User: The target is a DUF6455 family protein from an unclassified Microvirga.

Target sequence: MGSGSPKEPTLRARSWPRSRWVERQASLFGRMMERVGAQPGATARERFEGGFAAACRRCLACPNATDCGRWLEGGGAGEPPSFCANAAFLNRVRASGTA

Starting nanobody: QVQLVETGGGLVQAGGSLRLSCATSGFTSVIILMGWYRQAPGKERELVASIFSREVRIYADSVKGRFTISRDNAKNTISLEMNSLKPDDTAVYYCNIMEFNRGFRDNWGQGTQVTVSS

The two are predicted to dock like this:
Amino acid sequence: MGSGSPKEPTLRARSWPRSRWVERQASLFGRMMERVGAQPGATARERFEGGFAAACRRCLACPNATDCGRWLEGGGAGEPPSFCANAAFLNRVRASGTA
Amino acid sequence: QVQLVETGGGLVQAGGSLRLSCATSGFTSVIILMGWYRQAPGKERELVASIFSREVRIYADSVKGRFTISRDNAKNTISLEMNSLKPDDTAVYYCNIMEFNRGFRDNWGQGTQVTVSS
């Protein structure tokens, strides 16, 4: 006569992994958006190549993080800098916020 | 093997609120994007809200000020709090995460129906 209750499986909830590179690039992207006046917004109709996810992917692959950081530390604002792979995205988002 | 399970959908009157939740498991690399998309009949799927890493939240213009996306790292869940709901918010809502390793991999839930009656 065992009182065998069902074994509760040991659920090992794994925390979402972190990456310093990802967090740095995301911080740079967010700071850039603020400096150029690109209010957060997305359009599903332009998710193809011009959407937010594509912009984030471009920022993660960006070779210009050092230039980006220097531009921000130097007080850059207004138009996105020419080295930024997301300049078109940022300009589209900032323009939609001016009306 | 990533699994995304949405809950919290349902029928609600205009002006009401719902909270969607997405439980995530089975991921093997860093998750860089977490988001909610929606698709209404006859329309393309559109982004509703997304989080880039832990740093940047973005919302579709149509939901700004009414919807709030959040993440709970301890529970590995993504939530969407929806207030002041309108009939135009009626859609199937999908949870999405993007993993990043040597490339990008999108993962989608099966969706949960949100119906807002007038």

Reply: All structures and binding effects here are computed, and would need experiments to confirm them.

User: What does L33Y do to the binder in the first trial?

Reply: It is predicted to improve binding and becomes the incumbent. In CDR1, leucine lies against target F52, A53 and C56, whereas tyrosine keeps F52 and reaches P40 and R47. The binder shifts, bringing its I32 to target C56 and its Y37 to target A44, so the gain may reflect the new seating as well as the larger ring.

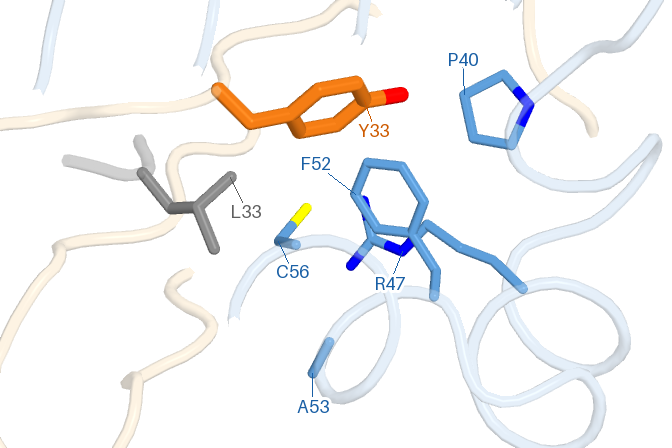
L33Y beside target P40, R47 and F52, with the old side chain gray, the new one orange and target residues blue. Dashes in these pictures mark polar contacts in a single prediction; the text counts only contacts that most of the models share.

User: What about F27W, E55D and F100W together?

Reply: They score far below the incumbent. Binder F27 in CDR1 covers the target loop from R14 to P17, F100 in CDR3 meets target V22 and L60, and E55 in CDR2 grazes target S27. The variant cannot be placed reliably, so crowding by the tryptophans is only a guess.

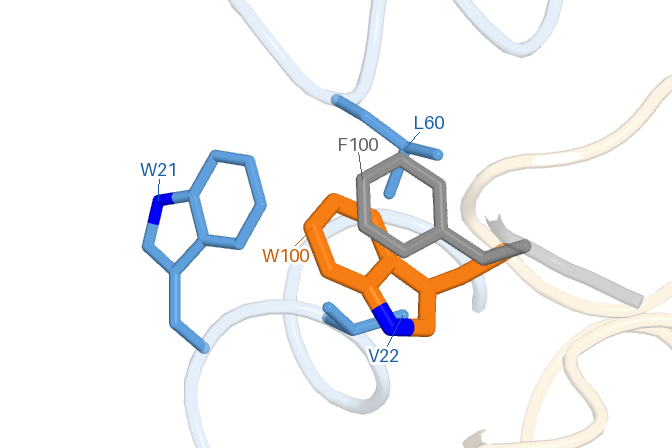
F100W near target W21, V22 and L60, with the variant laid onto the earlier pose.

User: How do S50P, R54L and F104W fare?

Reply: Predicted binding is much weaker. In the incumbent, S50 skims target P40, R54 lies against target R18, and F104 covers target C56, R57 and L60. No dependable pose emerges afterward. Proline might disturb the strand entering CDR2, but its effect is not isolated.

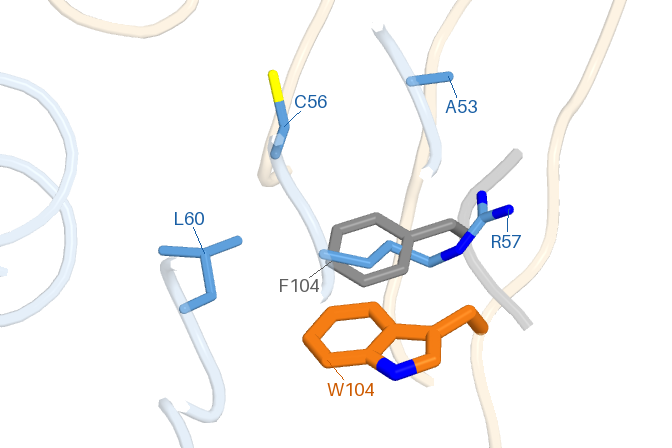
F104W with target A53, C56, R57 and L60.

User: And F27L, T28H and I32V, all in CDR1?

Reply: This set comes out behind in the prediction. L27 keeps only W16 of the target loop that phenylalanine covers, and H28 adds just a glancing touch on target P17. V32 retains target C56 and trades A26 for L60. Reduced coverage of the loop may contribute.

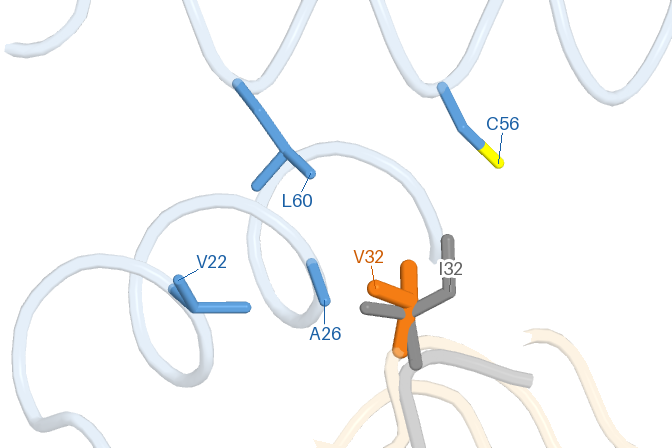
I32V among target V22, A26, C56 and L60.

User: What happens with S50V, V56Q and I58L in CDR2?

Reply: The predicted effect is strongly negative. Beforehand, binder V56 rests on target G30 and R31, I58 meets target Q39, and S50 hardly reaches target P40. The variant's placement is too uncertain for contacts to explain the drop.

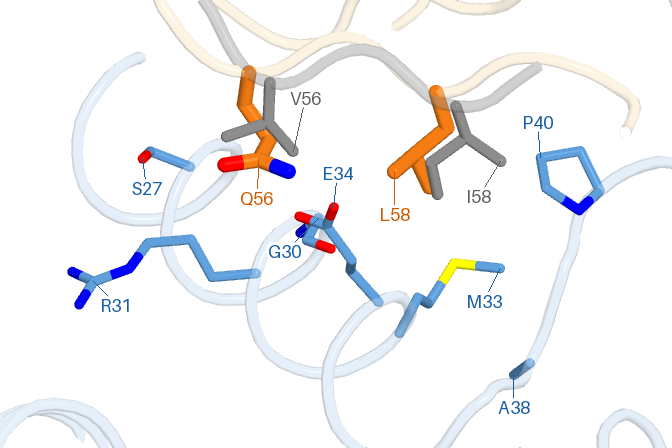
V56Q and I58L near target G30, R31, E34 and P40.

User: Suppose the changes are F52L, G103S and F104N?

Reply: They are predicted to impair binding greatly. Binder F52 nestles among target F29, G30, M33 and F52. In a shifted pose, leucine keeps only the last and gains a backbone hydrogen bond to target R18. N104 loses the contacts with target C56, R57 and L60, while position 103 still just brushes R57. Removing both rings plausibly costs nonpolar packing.

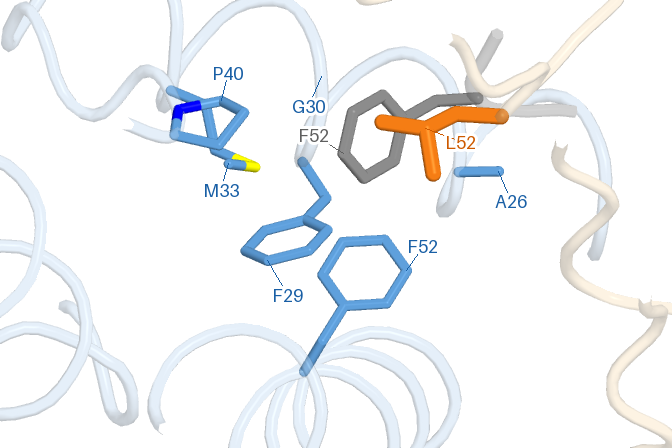
Binder F52L with target F29, G30, M33 and F52.

User: What comes of T28N, I32R and S50T?

Reply: The variant falls far behind in the prediction. Binder I32 sits against target A26 and C56, but none of the new residues makes a steady contact, and binder T24 and F27 let go of target W16. A long, charged arginine may suit that nonpolar spot poorly.

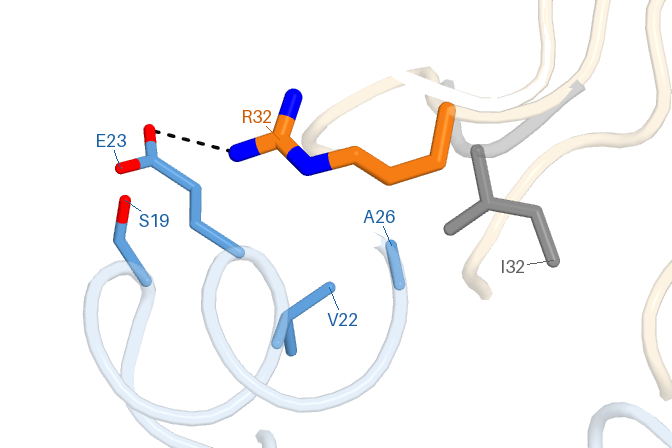
I32R near target V22, E23 and A26, with the old binder laid onto the new pose.

User: How about T28G, F52Y and S53T?

Reply: These score far below the incumbent. The binder shifts, and its Y52 meets target M33 and E34 and hydrogen-bonds to the A38 backbone, leaving target F29, G30 and F52. Binder S53 fits against target E23 and A26, whereas T53 only skims A26 and S27. Position 28 stays unengaged, and binder T24 and F27 lose target W16. The extra bulk in CDR2 may displace the binder.

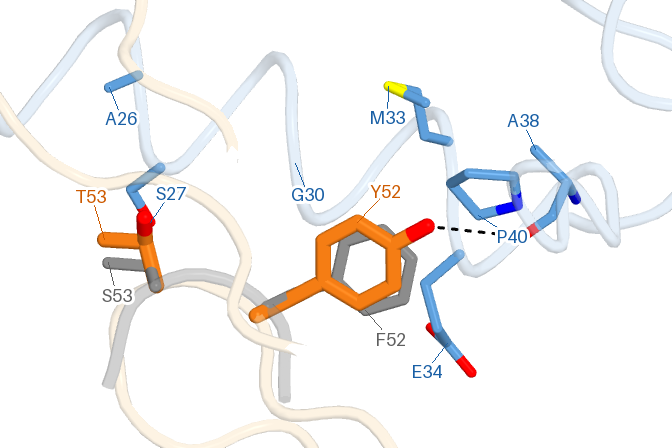
F52Y and S53T near target A26, M33, E34 and A38, with the old binder laid onto the new pose.

User: What does S53H do alone?

Reply: Predicted binding is far weaker. No reliable pose results, but serine's fit against target E23 and A26 suggests too little room for a ring beside that helix.

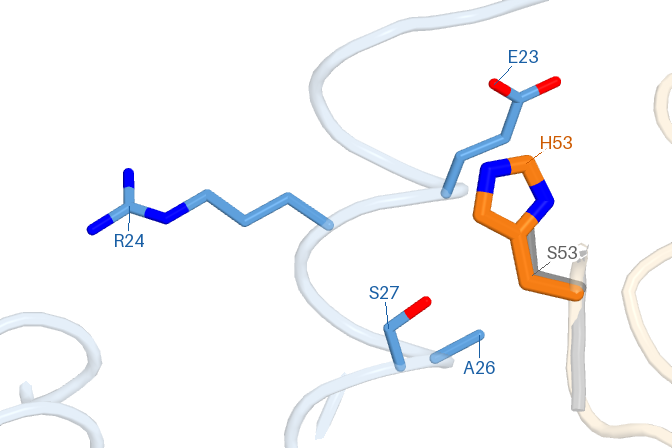
S53H near target E23, A26 and S27, with the variant laid onto the earlier pose.

User: And R54G, I58F and F104V?

Reply: They come out ahead in the prediction, and all carry forward. G54 makes no steady contact, but removes a positive charge from beside target R18. F58 extends isoleucine's contact with target Q39 to M33, E34 and P40. V104 keeps target R57, exchanging C56 and L60 for A53. Less repulsion and broader packing could both help, though this trial cannot separate them.

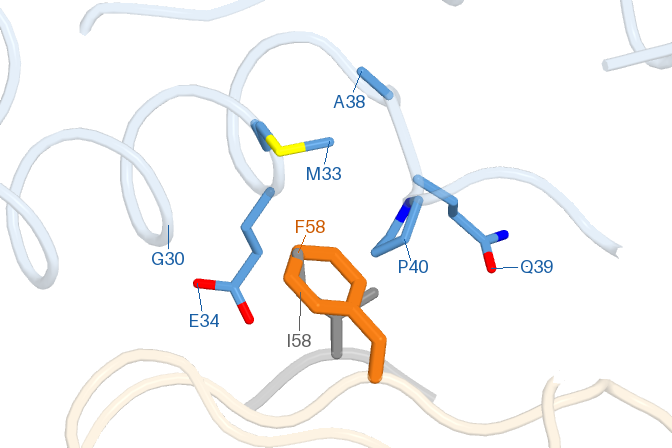
I58F with target M33, E34, Q39 and P40.

User: What is the effect of T28S, S50T and V56W?

Reply: The predicted effect is negative and large. Binder V56 meets target G30, R31 and E34; tryptophan drops R31 and hydrogen-bonds to the G30 backbone. S28 loses a faint touch on target P17, and T50 grazes target R47 instead of P40. Binder I32 also leaves target A26 and C56, suggesting that the larger residues disturb packing elsewhere.

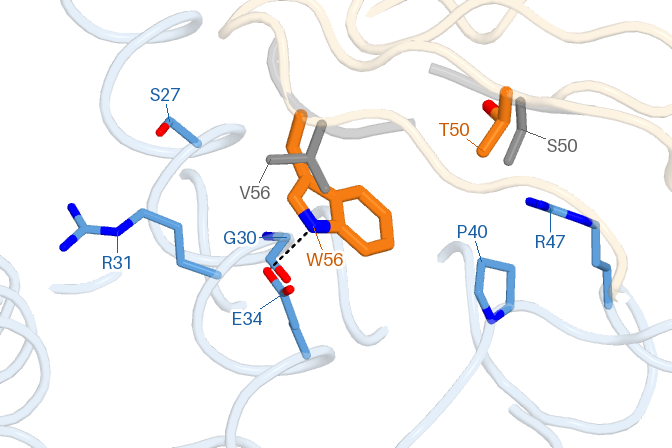
V56W and S50T with target G30, E34, P40 and R47.

User: Where do V30I, V56H and G103D land?

Reply: They score far below the incumbent. I30 keeps target S19 and V22 while swapping R18 for P17. H56 adds a hydrogen bond to target E34, and D103 turns a marginal contact with target R57 into a salt bridge. These contacts do not readily explain the drop, although binder I32 loses target A26.

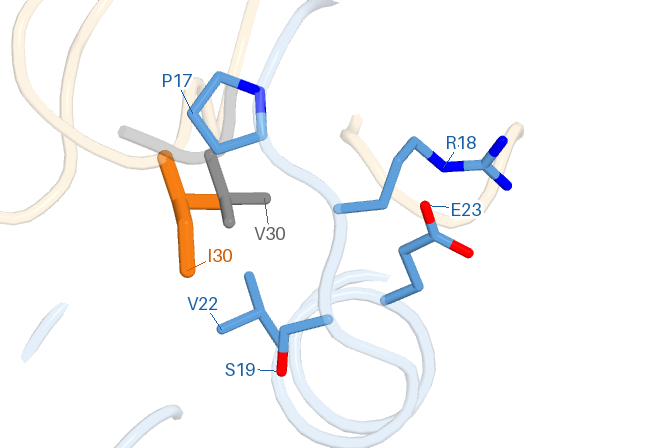
V30I beside target P17, R18, S19 and V22.

User: What about V56T, F100N and D106E?

Reply: Predicted binding is stronger, making this the incumbent. T56 keeps target G30 and E34 but leaves R31. N100 touches target V22 as well as the L60 that phenylalanine meets, and E106 preserves the salt bridge to target R47. Threonine's hydroxyl may suit the polar surroundings of target E34, but this trial alone cannot assign credit.

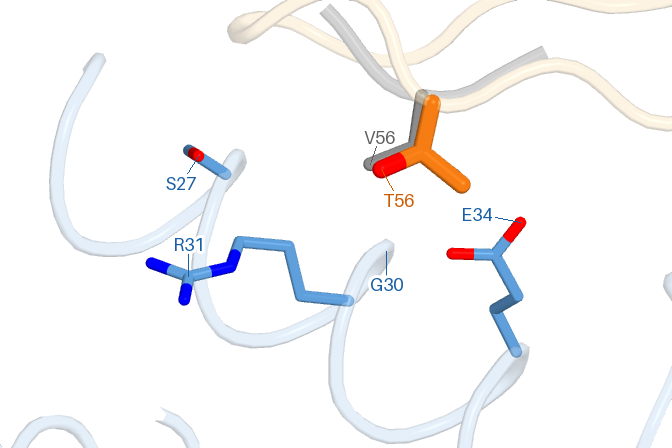
V56T with target S27, G30, R31 and E34.

User: What if T56V is made by itself?

Reply: It is predicted to impair binding sharply, so threonine stays. Valine contacts target G30 and R31 instead of G30 and E34. The side chains are similar in shape, so the hydroxyl appears to matter in this background, even without a modelled hydrogen bond.

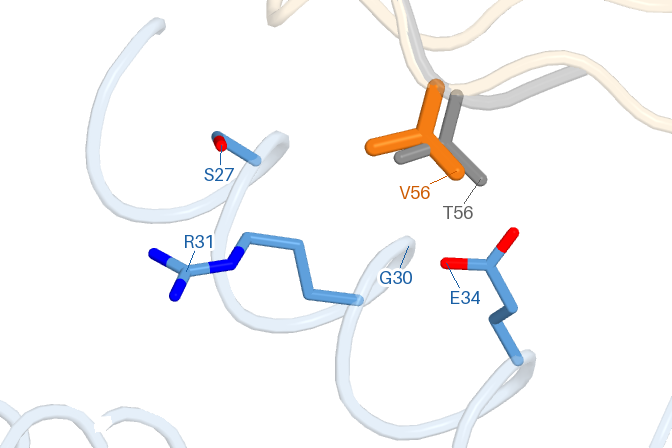
T56V with target S27, G30, R31 and E34.

User: How do T28E, I31L and F52Y compare?

Reply: They come out behind in the prediction. L31 loses isoleucine's contact with target W16, and E28 no longer brushes target P17. Binder N73 also leaves W16, and N76 loses its hydrogen bond to the target R14 backbone. Y52 keeps phenylalanine's partners, so a looser hold on the target loop seems the likelier cause.

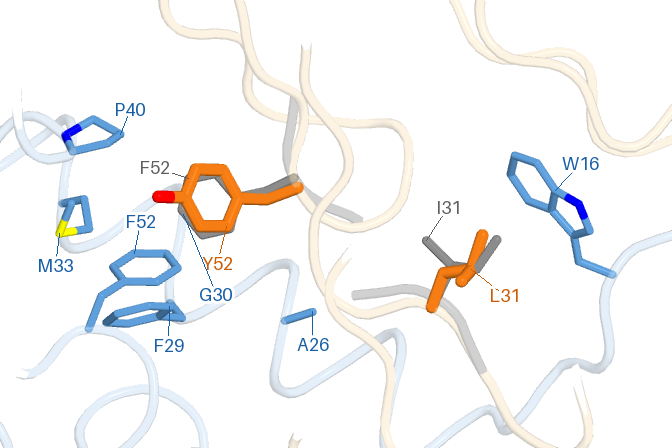
Binder F52Y and I31L with target W16, F29, G30 and F52.

User: And S50I, T56S and Y59M?

Reply: Predicted binding is weaker. I50 gains firmer contact with target P40 and F52, but S56 loses target E34 and only skims A26, S27 and G30. M59 gives up a slight touch on target Q39. Serine retains a hydroxyl, so threonine's methyl may matter too, though the other changes cloud that inference.

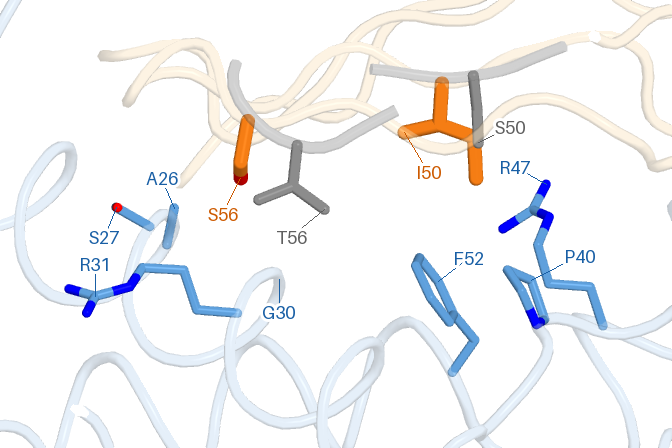
T56S and S50I near target S27, G30, P40 and F52.

User: What does F58L do on its own?

Reply: It scores far below the incumbent. Leucine meets target T43 in place of M33, E34, Q39 and P40. In the framework, binder E44 loses its salt bridge to target R45, and binder R45 loses its backbone hydrogen bond to target A44. The ring probably helps seat this whole face.

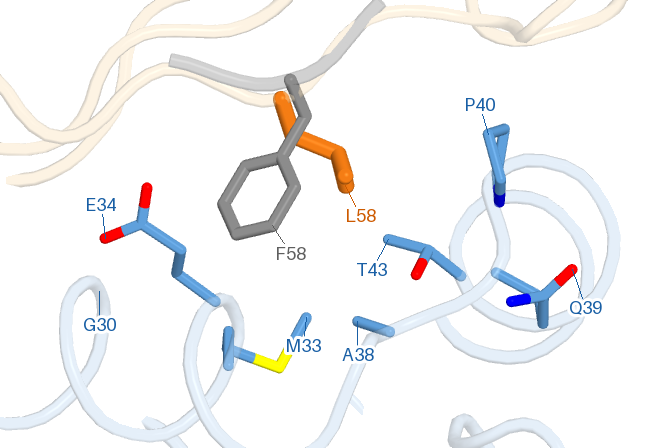
F58L with target M33, E34, Q39, P40 and T43.

User: What about F58L combined with G54I and G103H?

Reply: The predicted effect is strongly negative. The binder adopts a different pose: I54 meets target R45 and E49, whereas glycine grazes S27, and L58 moves to target V22 and L60. H103 loses the faint contact with target R57. This fits an anchoring role for binder F58, though the other changes may contribute.

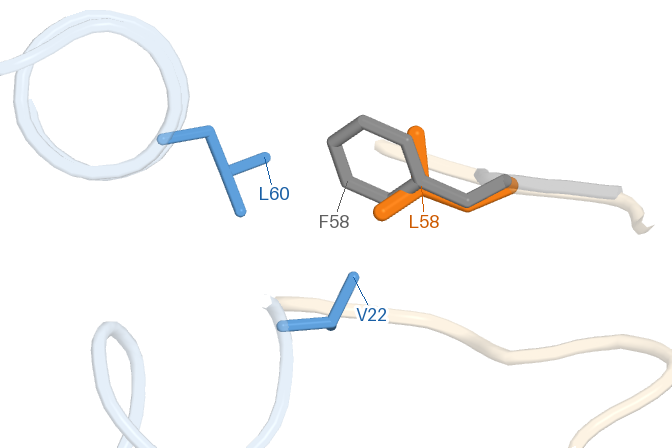
F58L near target V22 and L60, with the old binder laid onto the new pose.

User: Which design is best overall, and what does this target want?

Reply: The best carries L33Y, R54G, V56T, I58F, F100N, F104V and D106E. It scores far above the start, with a confidently predicted interface.

Final sequence: QVQLVETGGGLVQAGGSLRLSCATSGFTSVIIYMGWYRQAPGKERELVASIFSGETRFYADSVKGRFTISRDNAKNTISLEMNSLKPDDTAVYYCNIMENNRGVRENWGQGTQVTVSS

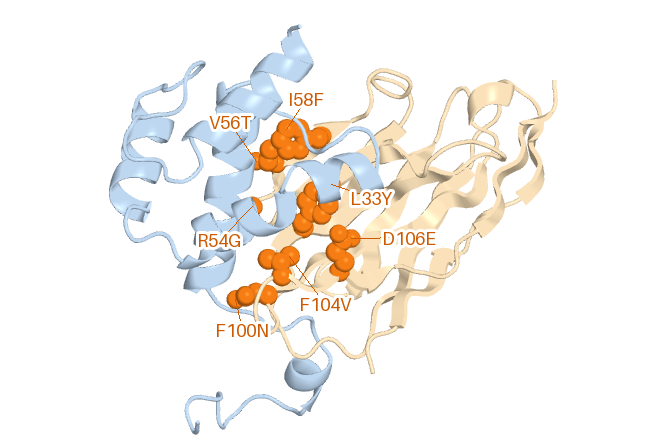
The final complex, with the target pale blue, the binder pale orange and side chains that differ from the start as orange spheres.

Single changes give the clearest guidance. The predictions favor tyrosine at binder position 33 against target F52, a small serine at 53 beside target E23, threonine at 56 against target G30 and E34, and phenylalanine at 58 across target M33, E34, Q39 and P40.

Combined changes more tentatively favor binder I31 against target W16, nonpolar I32 against target A26, C56 and L60, phenylalanine at 52 by target F29 and G30, and no positive charge at 54 near target R18. In the model, framework residues T24 and N76 also hold target W16, while the binder's acidic E44 and E106 pair with target R45 and R47.

The predictions disfavor histidine at 53, valine at 56 and leucine at 58, along with every tested combination that introduces tryptophan or replaces binder F27, S50 or F52. An added hydrogen bond or salt bridge does not by itself ensure stronger predicted binding.